Client: The target is a fungal-type protein kinase domain-containing protein: MATYTPSLRQNLSFLNTLQLVKPESLEDTVQPVWQGIVLEWFLGRDGYKWDFKASTVANNNMLNVTVIQVTALAQNPLQVQSTEWTERQILLVQCKRPSSDRDDTITSQFKDDLSQTLNSSERLFEAVAIGKKVRFYRFDGRAANNQNLVQLHQGTFDMDNPNGIVQVENMMNYVKANGWQWASS

The starting minibinder is: SDLVERLESLAERMNELEAQIEEAEENGEDEEVIADLYNAKNEVYLEFVFALEQFEAEVGAEDADEESLADLERFRAALEAWQAKQDQ

Backbone model:
């Protein structure tokens, strides 16, 4: 069988890079982890592109955040000429340094930051990563502010254990399958 | 409808898995057993989210009757309840 399916558990580079994230680390150790994840699912040859940014100021003194922005070039980029591609941002990953803050504090902070970083798109999926932990959301810019983020899973995924890695794999599969449709709706 | 039956089955399975996890942790069962339960729960949760999105689209595409709106509210409330547990 020559079929290949994206996998973090079998991605040696991802596993090695993940181990470099320590409690005292900065966001610059977290961003490479998510760069590896994004590149595993959203291949350039399949019509995806990525932008990697460091945010120096977000909401108030929100420094030390890196952002990965994933864009699908078209629904079926190989079936139309590149001059007809209608690009859609489908996923935004916000990477932050490891934290000891409680989940409820982290949740409130993430909503405000995500709202400010999404000015250029009305609907996309979002991931907020703090160290080895991550939550996935669906953003709807057409909804009221208190209803524009819906968490897509129960709890927080912790990639420090294999169950958390499997949960991230499942969510990346979902985002890839649904990102274009959500962004275009 | 088929989606309502699927959502009800997934919600029952979620509640069953939550109870099994609680019992397994109280009994000190093997780490591998508990991990398998957590993985099963997250798969069911994701299937519930997908099915609920599809149901929301079906209800929004038609004139909603009172039964469909009540079902939608019921399933949204279940999802919110599961999410609230993890924020505590």
């Amino acid at each position: 069988m020559a079929t290949y399916t994206p996998s973090l558990r079998q991605n040696l580079s991802f596993l090695n890079t993940l181990q470099l994230v320590k409690p005292e680390s900065l966001e610059d150790t977290v961003q490479p982890v998510w760069q590896g994840i994004v590149l595993e699912w959203f291949l350039g040859r399949d019509g995806y592109k990525w932008d990697f940014k460091a945010s120096t100021v977000a909401n108030n003194n929100m420094l030390n955040v890196t952002v990965i922005q994933v864009t699908a070039l078209a629904q079926n980029p190989l079936q139309v000429q590149s001059t007809e591609w209608t690009e859609r941002q489908i996923l935004l990953v916000q990477c932050k340094r490891p934290s000891s803050d409680r989940d409820d504090t982290i949740t409130s902070q993430f909503k405000d930051d995500l709202s400010q970083t999404l000015n250029s798109s009305e609907r996309l999926f979002e991931a907020v990563a703090i160290g080895k932990k991550v939550r996935f959301y669906r953003f709807d810019g057409r909804a009221a502010n208190n209803q524009n983020l819906v968490q897509l899973h129960q709890g927080t995924f912790d990639m420090d254990n294999p169950n958390g890695i499997v949960q991230v794999e499942n969510m990346m599969n979902y985002v890839k399958a649904n990102g274009w449709q959500w962004a275009s709706s | 409808s088929d989606l309502v039956e699927r959502l009800e089955s997934l919600a029952e399975r979620m509640n069953e898995l939550e109870a099994q996890i609680e019992e397994a942790e109280e009994n000190g069962e093997d780490e591998e057993v508990i991990a398998d339960l957590y993985n099963a729960k997250n798969e069911v949760y994701l299937e519930f989210v997908f099915a609920l999105e599809q149901f929301e689209a079906e209800v929004g595409a038609e004139d909603a009757d009172e039964e469909s709106l009540a079902d939608l509210e019921r399933f949204r409330a279940a999802l919110e309840a599961w999410q609230a547990k993890q924020d505590q």

Consultant: All structures and binding changes here are computed predictions, with no measurement to confirm them.

Client: Does binding get worse or better when the binder takes A35→S, F50→L and E53→Y?

Consultant: Worse, the prediction says. These mutations in the second helix add a small hydroxyl, replace an aromatic ring with a branched chain and trade an acid for a ring. Neither design has a reliable placement on the target, so contacts cannot explain the loss. The starting design remains the reference, meaning the best design so far, on which each step builds.

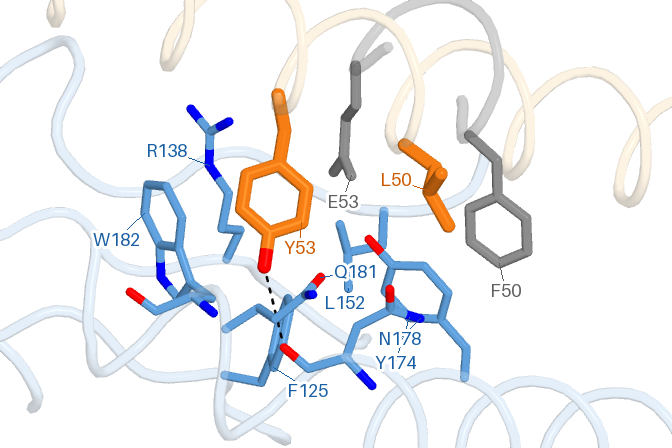
Binder mutations E53→Y and F50→L with target R138, L152 and Y174, showing old side chains in gray, new ones in orange and target residues in blue. Throughout, dashed lines are the polar contacts of just the one model drawn; the text counts only contacts that most of the models share.

Client: Does Y45→R hurt or help?

Consultant: It is predicted to hurt. An aromatic side chain in the second helix becomes flexible and positively charged. The ring may offer something arginine cannot, but that is an inference with no dependable binding geometry behind it. Y45 stays.

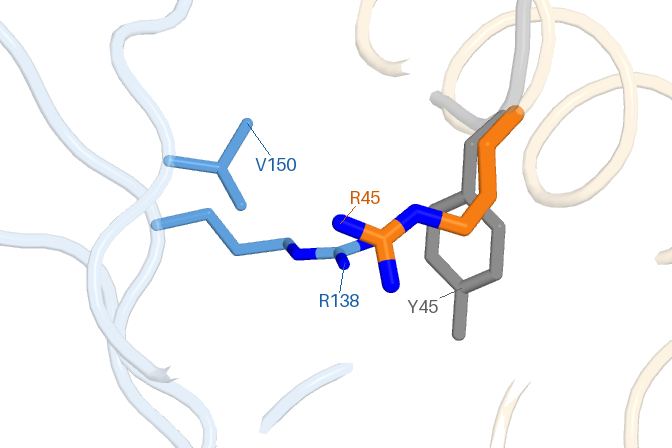
Y45→R with target R138 and V150, the old binder overlaid on the new pose.

Client: Does F50→W leave binding intact?

Consultant: Yes, predicted binding is essentially untouched. This second-helix position stays aromatic and grows larger, while the binder's placement remains uncertain. With nothing gained, the reference keeps F50.

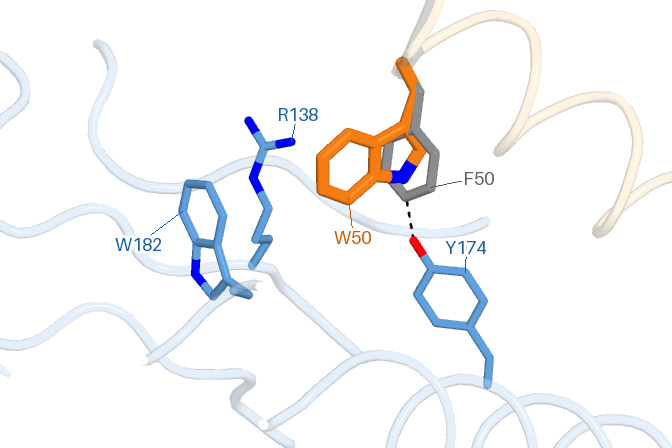
F50→W with target R138, Y174 and W182, the binders superimposed.

Client: What is the effect of L46→Y, V49→R and F50→W?

Consultant: Negative, as modelled. All three enlarge side chains along a short stretch of the second helix, and one adds a charge. Since F50→W alone changes little, suspicion falls on the other two or on the combination, though no trustworthy contacts settle it. The set is dropped.

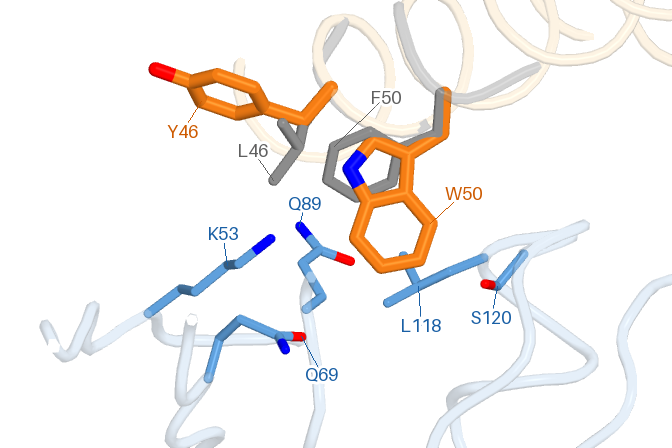
L46→Y and F50→W with target K53, Q69, Q89 and L118, the binders superimposed.

Client: Does the variant with A35→H and V49→Y hold the target more tightly?

Consultant: Seemingly not; its predicted grip loosens. Two small nonpolar side chains in the second helix become bulky rings. Where those rings would meet the target is unresolved, and neither can be blamed separately. The reference is unchanged.

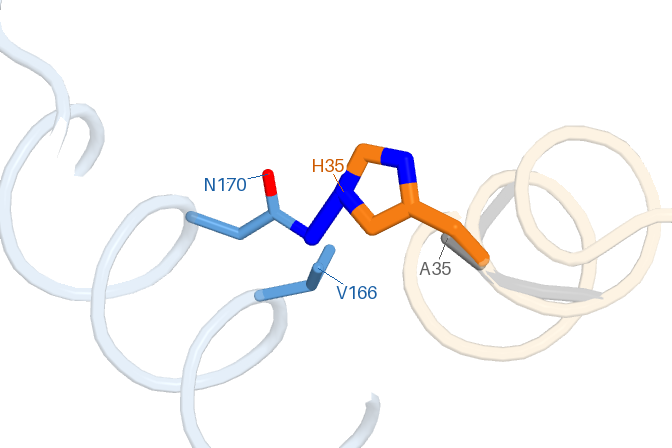
A35→H with target V166 and N170, the binders superimposed.

Client: True or false: compared with the reference, F50→V changes binding very little.

Consultant: True, by the prediction. Valine removes the ring but keeps the position hydrophobic. Neither enlarging nor shrinking this side chain matters much, which suggests that its size is not what keeps the binder from settling on a site. F50 stays.

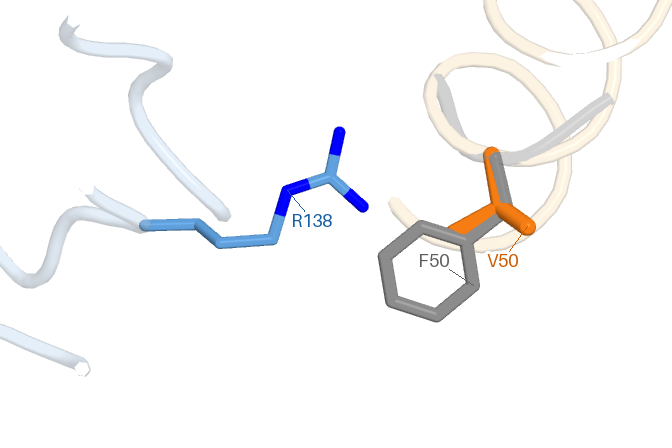
F50→V with target R138, the binders superimposed.

Client: Is binding worse or better with E43→Q, Y45→P and W82→Q?

Consultant: It is expected to be worse. The second helix loses a charge and an aromatic ring, and the third helix loses a tryptophan. Less aromatic surface could be the cost, as could proline's lack of a backbone hydrogen-bond donor, but the complex is too uncertain to tell. None is kept.

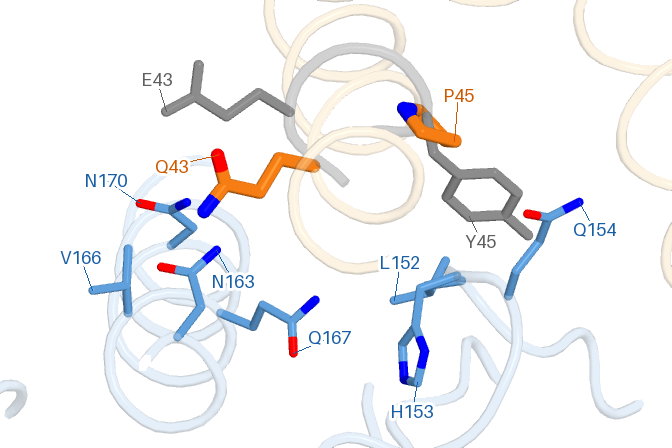
Y45→P and E43→Q with target L152, H153, Q154, Q167 and N170.

Client: Do E18→K, Y45→N and D87→E together hurt or help?

Consultant: They hurt predicted binding. They reverse a charge in the first helix, replace the tyrosine with a small amide and lengthen an acid in the tail. Losing Y45 again accompanies a decline, although there is no reliable interface to inspect and the other mutations may contribute. All are discarded.

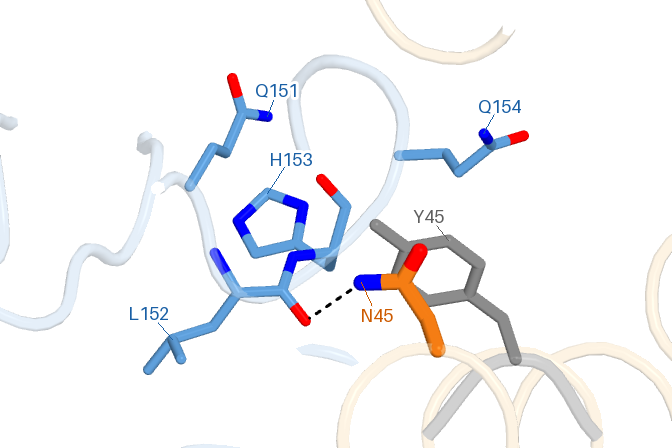
Y45→N with target Q151, L152, H153 and Q154.

Client: Do L46→D and Q83→Y leave binding intact?

Consultant: No, they are predicted to impair it. Aspartate puts a charge, and a poorer helix former, in place of a hydrophobic second-helix residue, while tyrosine adds a ring to the third helix. The binder still has no well-defined site, so the cause stays open and the starting design remains the reference.

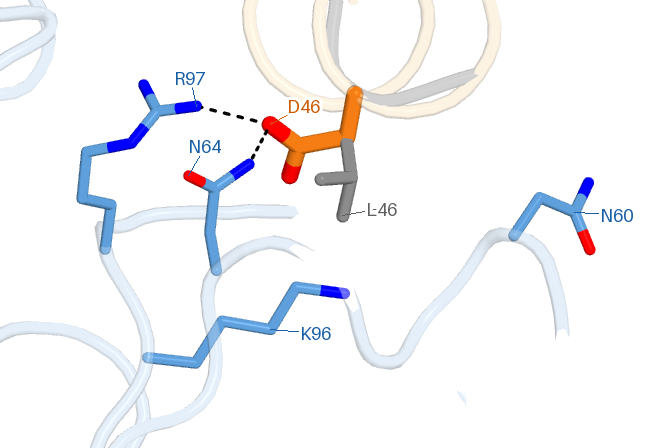
L46→D with target N60, N64, K96 and R97, the binders superimposed.

Client: What is the effect of N42→Q, L46→P and K85→Y?

Consultant: Positive, as computed, and the binder now takes up a credible position. In its second helix, Q42 lies against target Q167 and hydrogen-bonds to that residue's backbone and to target N170. P46 rests on target Y174, while Y85, in the tail, makes no consistent contact.

Glutamine reaches one carbon farther than asparagine, which may bring its amide within range of the target's helix. The mutations arrive together, however, so none earns the credit alone. All three enter the new reference.

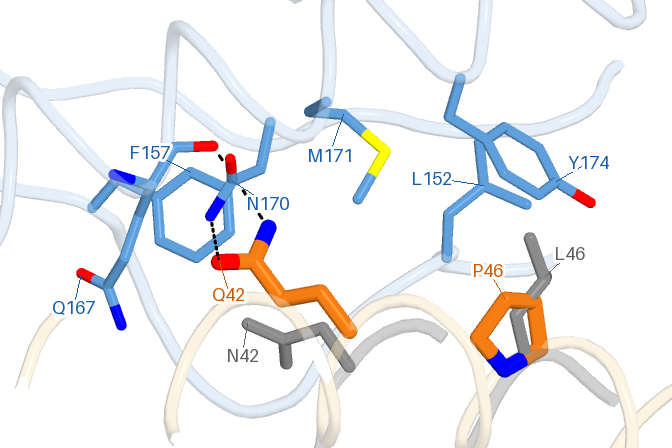
N42→Q and L46→P with target Q167, N170, M171 and Y174, the binders superimposed.

Client: Does adding E18→N and N39→Y tighten the hold?

Consultant: Seemingly yes, and the predicted gain is large. In the first helix, N18 keeps the hydrogen bond that E18 makes to target Q154, without the charge. In the second, Y39 gives up N39's hydrogen bond to target N170 but still lies against it, perhaps benefiting from a broader surface.

Other contacts shift too. Binder E25 gains a hydrogen bond to target N163, binder Y38 settles against that same residue, and Q42 moves its backbone bond from target Q167 to L152. Binder K41 loses its bond to target Q154, and F50 leaves target L152. The gain may reflect this overall reseating. Both mutations are carried forward.

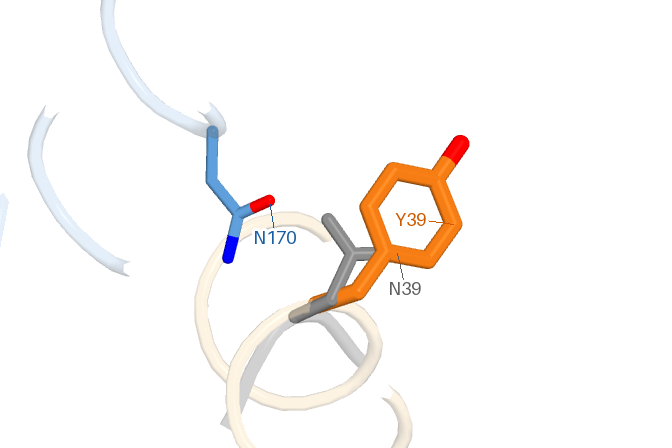
N39→Y with target N170.

Client: True or false: Y38→F makes very little difference relative to the reference.

Consultant: True, in the prediction. Either ring sits against target N163 and Q167 from the second helix. Phenylalanine lacks only the hydroxyl, so that group appears dispensable. The reference keeps Y38.

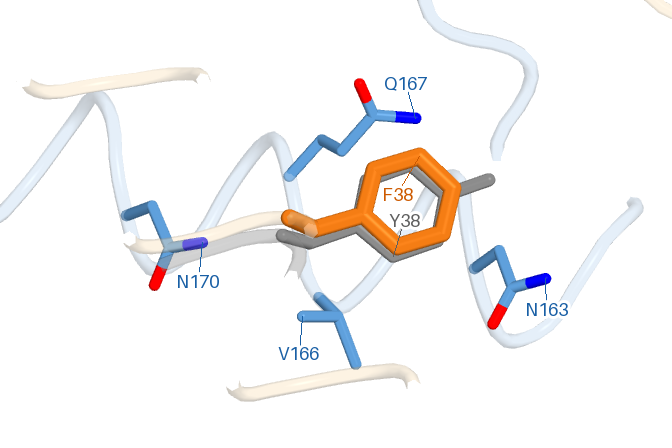
Y38→F with target N163, V166, Q167 and N170.

Client: Does binding get worse or better with P46→L?

Consultant: Better, according to the prediction. Proline touches target Y174, whereas the restored leucine reaches both Y174 and L152. Next door, binder Y45 gains contact with target Q151 and a hydrogen bond to its backbone, although Q42 no longer rests against target N170.

Leucine plausibly fills this hydrophobic patch better and allows a more regular helix. The proline, then, is not needed in this design despite arriving in a successful set. L46 joins the reference.

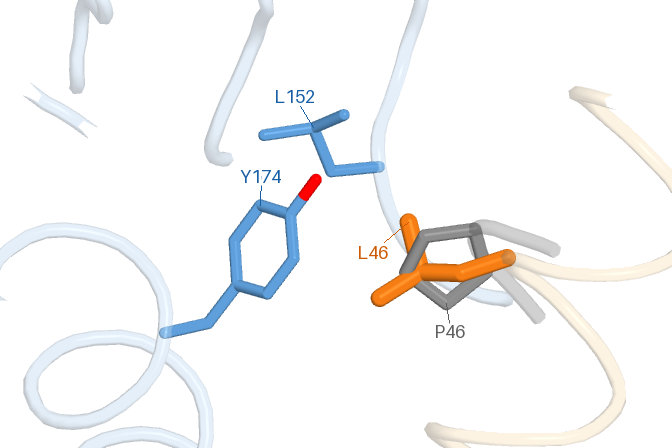
P46→L with target L152 and Y174.

Client: Do E25→Q and Q42→K hurt or help?

Consultant: They hurt predicted binding badly. In the reference, first-helix E25 hydrogen-bonds to target N163, while Q42 bonds to the backbone of target L152 and lies against M171. After the change the binder sits differently: Q25 has no lasting contact, and K42 bonds to the backbones of target D46 and L73.

A charged lysine may fit poorly where a neutral amide lies beside methionine, and glutamine may be a weaker partner for N163 than glutamate. This step cannot separate the two effects. Neither mutation is kept.

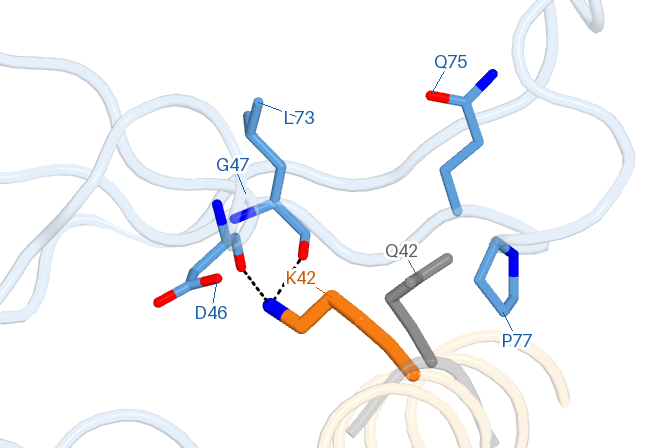
Q42→K with target D46, G47 and L73, the binders superimposed.

Client: Does Y45→Q leave binding intact?

Consultant: No, modelled binding is severely impaired. Y45 lies along target Q151, L152, H153 and Q154 and hydrogen-bonds to the backbones of Q151 and H153. With glutamine, the binder can no longer be placed reliably.

Glutamine can form hydrogen bonds too, so the likely missing ingredient is a broad, rigid ring that covers this stretch while holding a polar group in place. That fits the earlier declines with arginine and, among other mutations, proline and asparagine. Y45 stays.

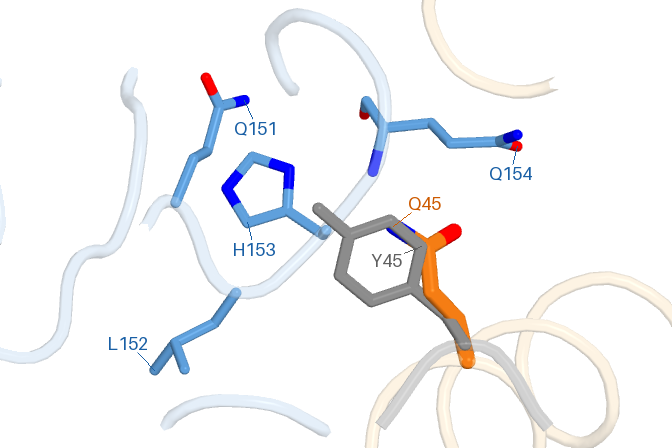
Y45→Q with target Q151, L152, H153 and Q154.

Client: What does V49→I do to binding?

Consultant: The predicted effect is neutral. This second-helix valine only grazes target V150, and the larger isoleucine merely brushes V150, Q151 and L152. Binder Q42 exchanges its bond to the target's L152 backbone for bonds to the N170 and M171 backbones and leans on N170, while Y45 loses contact with target Q154. These shifts seem to balance out, and V49 is retained.

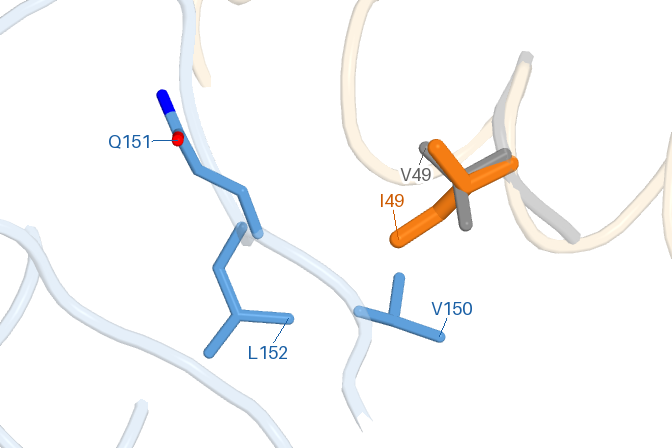
V49→I with target V150, Q151 and L152.

Client: Does the variant with N18→T, A35→D and Y38→Q hold on more tightly?

Consultant: Seemingly not; its computed grip loosens. T18 only skims target Q154, losing N18's hydrogen bond. D35 keeps alanine's contact with target V166 and adds a salt bridge to target R9. Q38 stays against target Q167 and hydrogen-bonds to it, but loses the tyrosine's contact with N163. Elsewhere, binder E31 also pairs with R9, and binder K41 bonds to Q154.

New polar contacts thus do not guarantee a gain. They may fail to repay the lost ring, the lost bond at position 18 or the cost of a charge beside valine. The set is dropped.

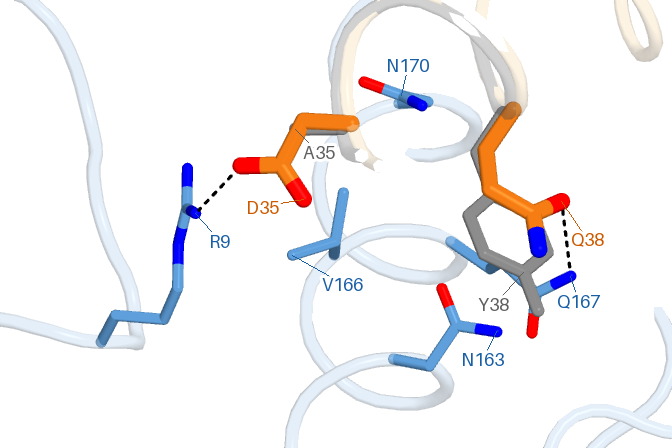
Y38→Q and A35→D with target R9, N163, V166 and Q167.

Client: Which design comes out best overall?

Consultant: The reference formed by P46→L, which is predicted to bind far better than the start, with a well-defined interface. It carries E18→N, N39→Y, N42→Q and K85→Y: SDLVERLESLAERMNELNAQIEEAEENGEDEEVIADLYYAKQEVYLEFVFALEQFEAEVGAEDADEESLADLERFRAALEAWQAYQDQ

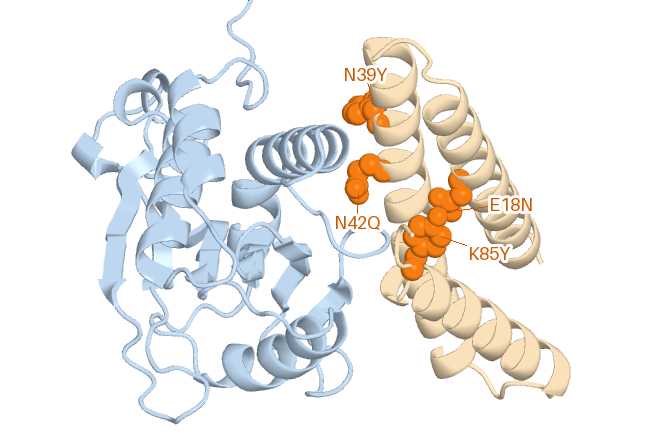
The whole final complex, with the target pale blue, the binder pale orange and side chains that differ from the start as orange spheres.

Client: What does this target want from a binder?

Consultant: The predictions favor a helix spanning the target's Q151 to Q154 stretch and its helical surface from N163 to Y174. The clearest preferences are tyrosine at binder position 45, combining a ring with hydrogen bonds to the target backbone, and hydrophobic leucine at 46, against target L152 and Y174. At 38, either tyrosine or phenylalanine serves.

Combined mutations lend less direct support to neutral amides at 18 and 42, glutamate at 25, tyrosine at 39 and a small alanine at 35. Around them, binder E53 forms a salt bridge with target R138, W82 and Y85 lie against target Q154, and the backbones of W82 and Q83 bond to target G155 and R135 respectively. No step isolates those contributions.

The predictions argue against replacing Y45 or preferring proline to leucine at 46 and, more tentatively, against lysine at 42 or trading the ring at 38 for an amide. Resizing the hydrophobic side chains at 49 and 50 offers little in the variants tried.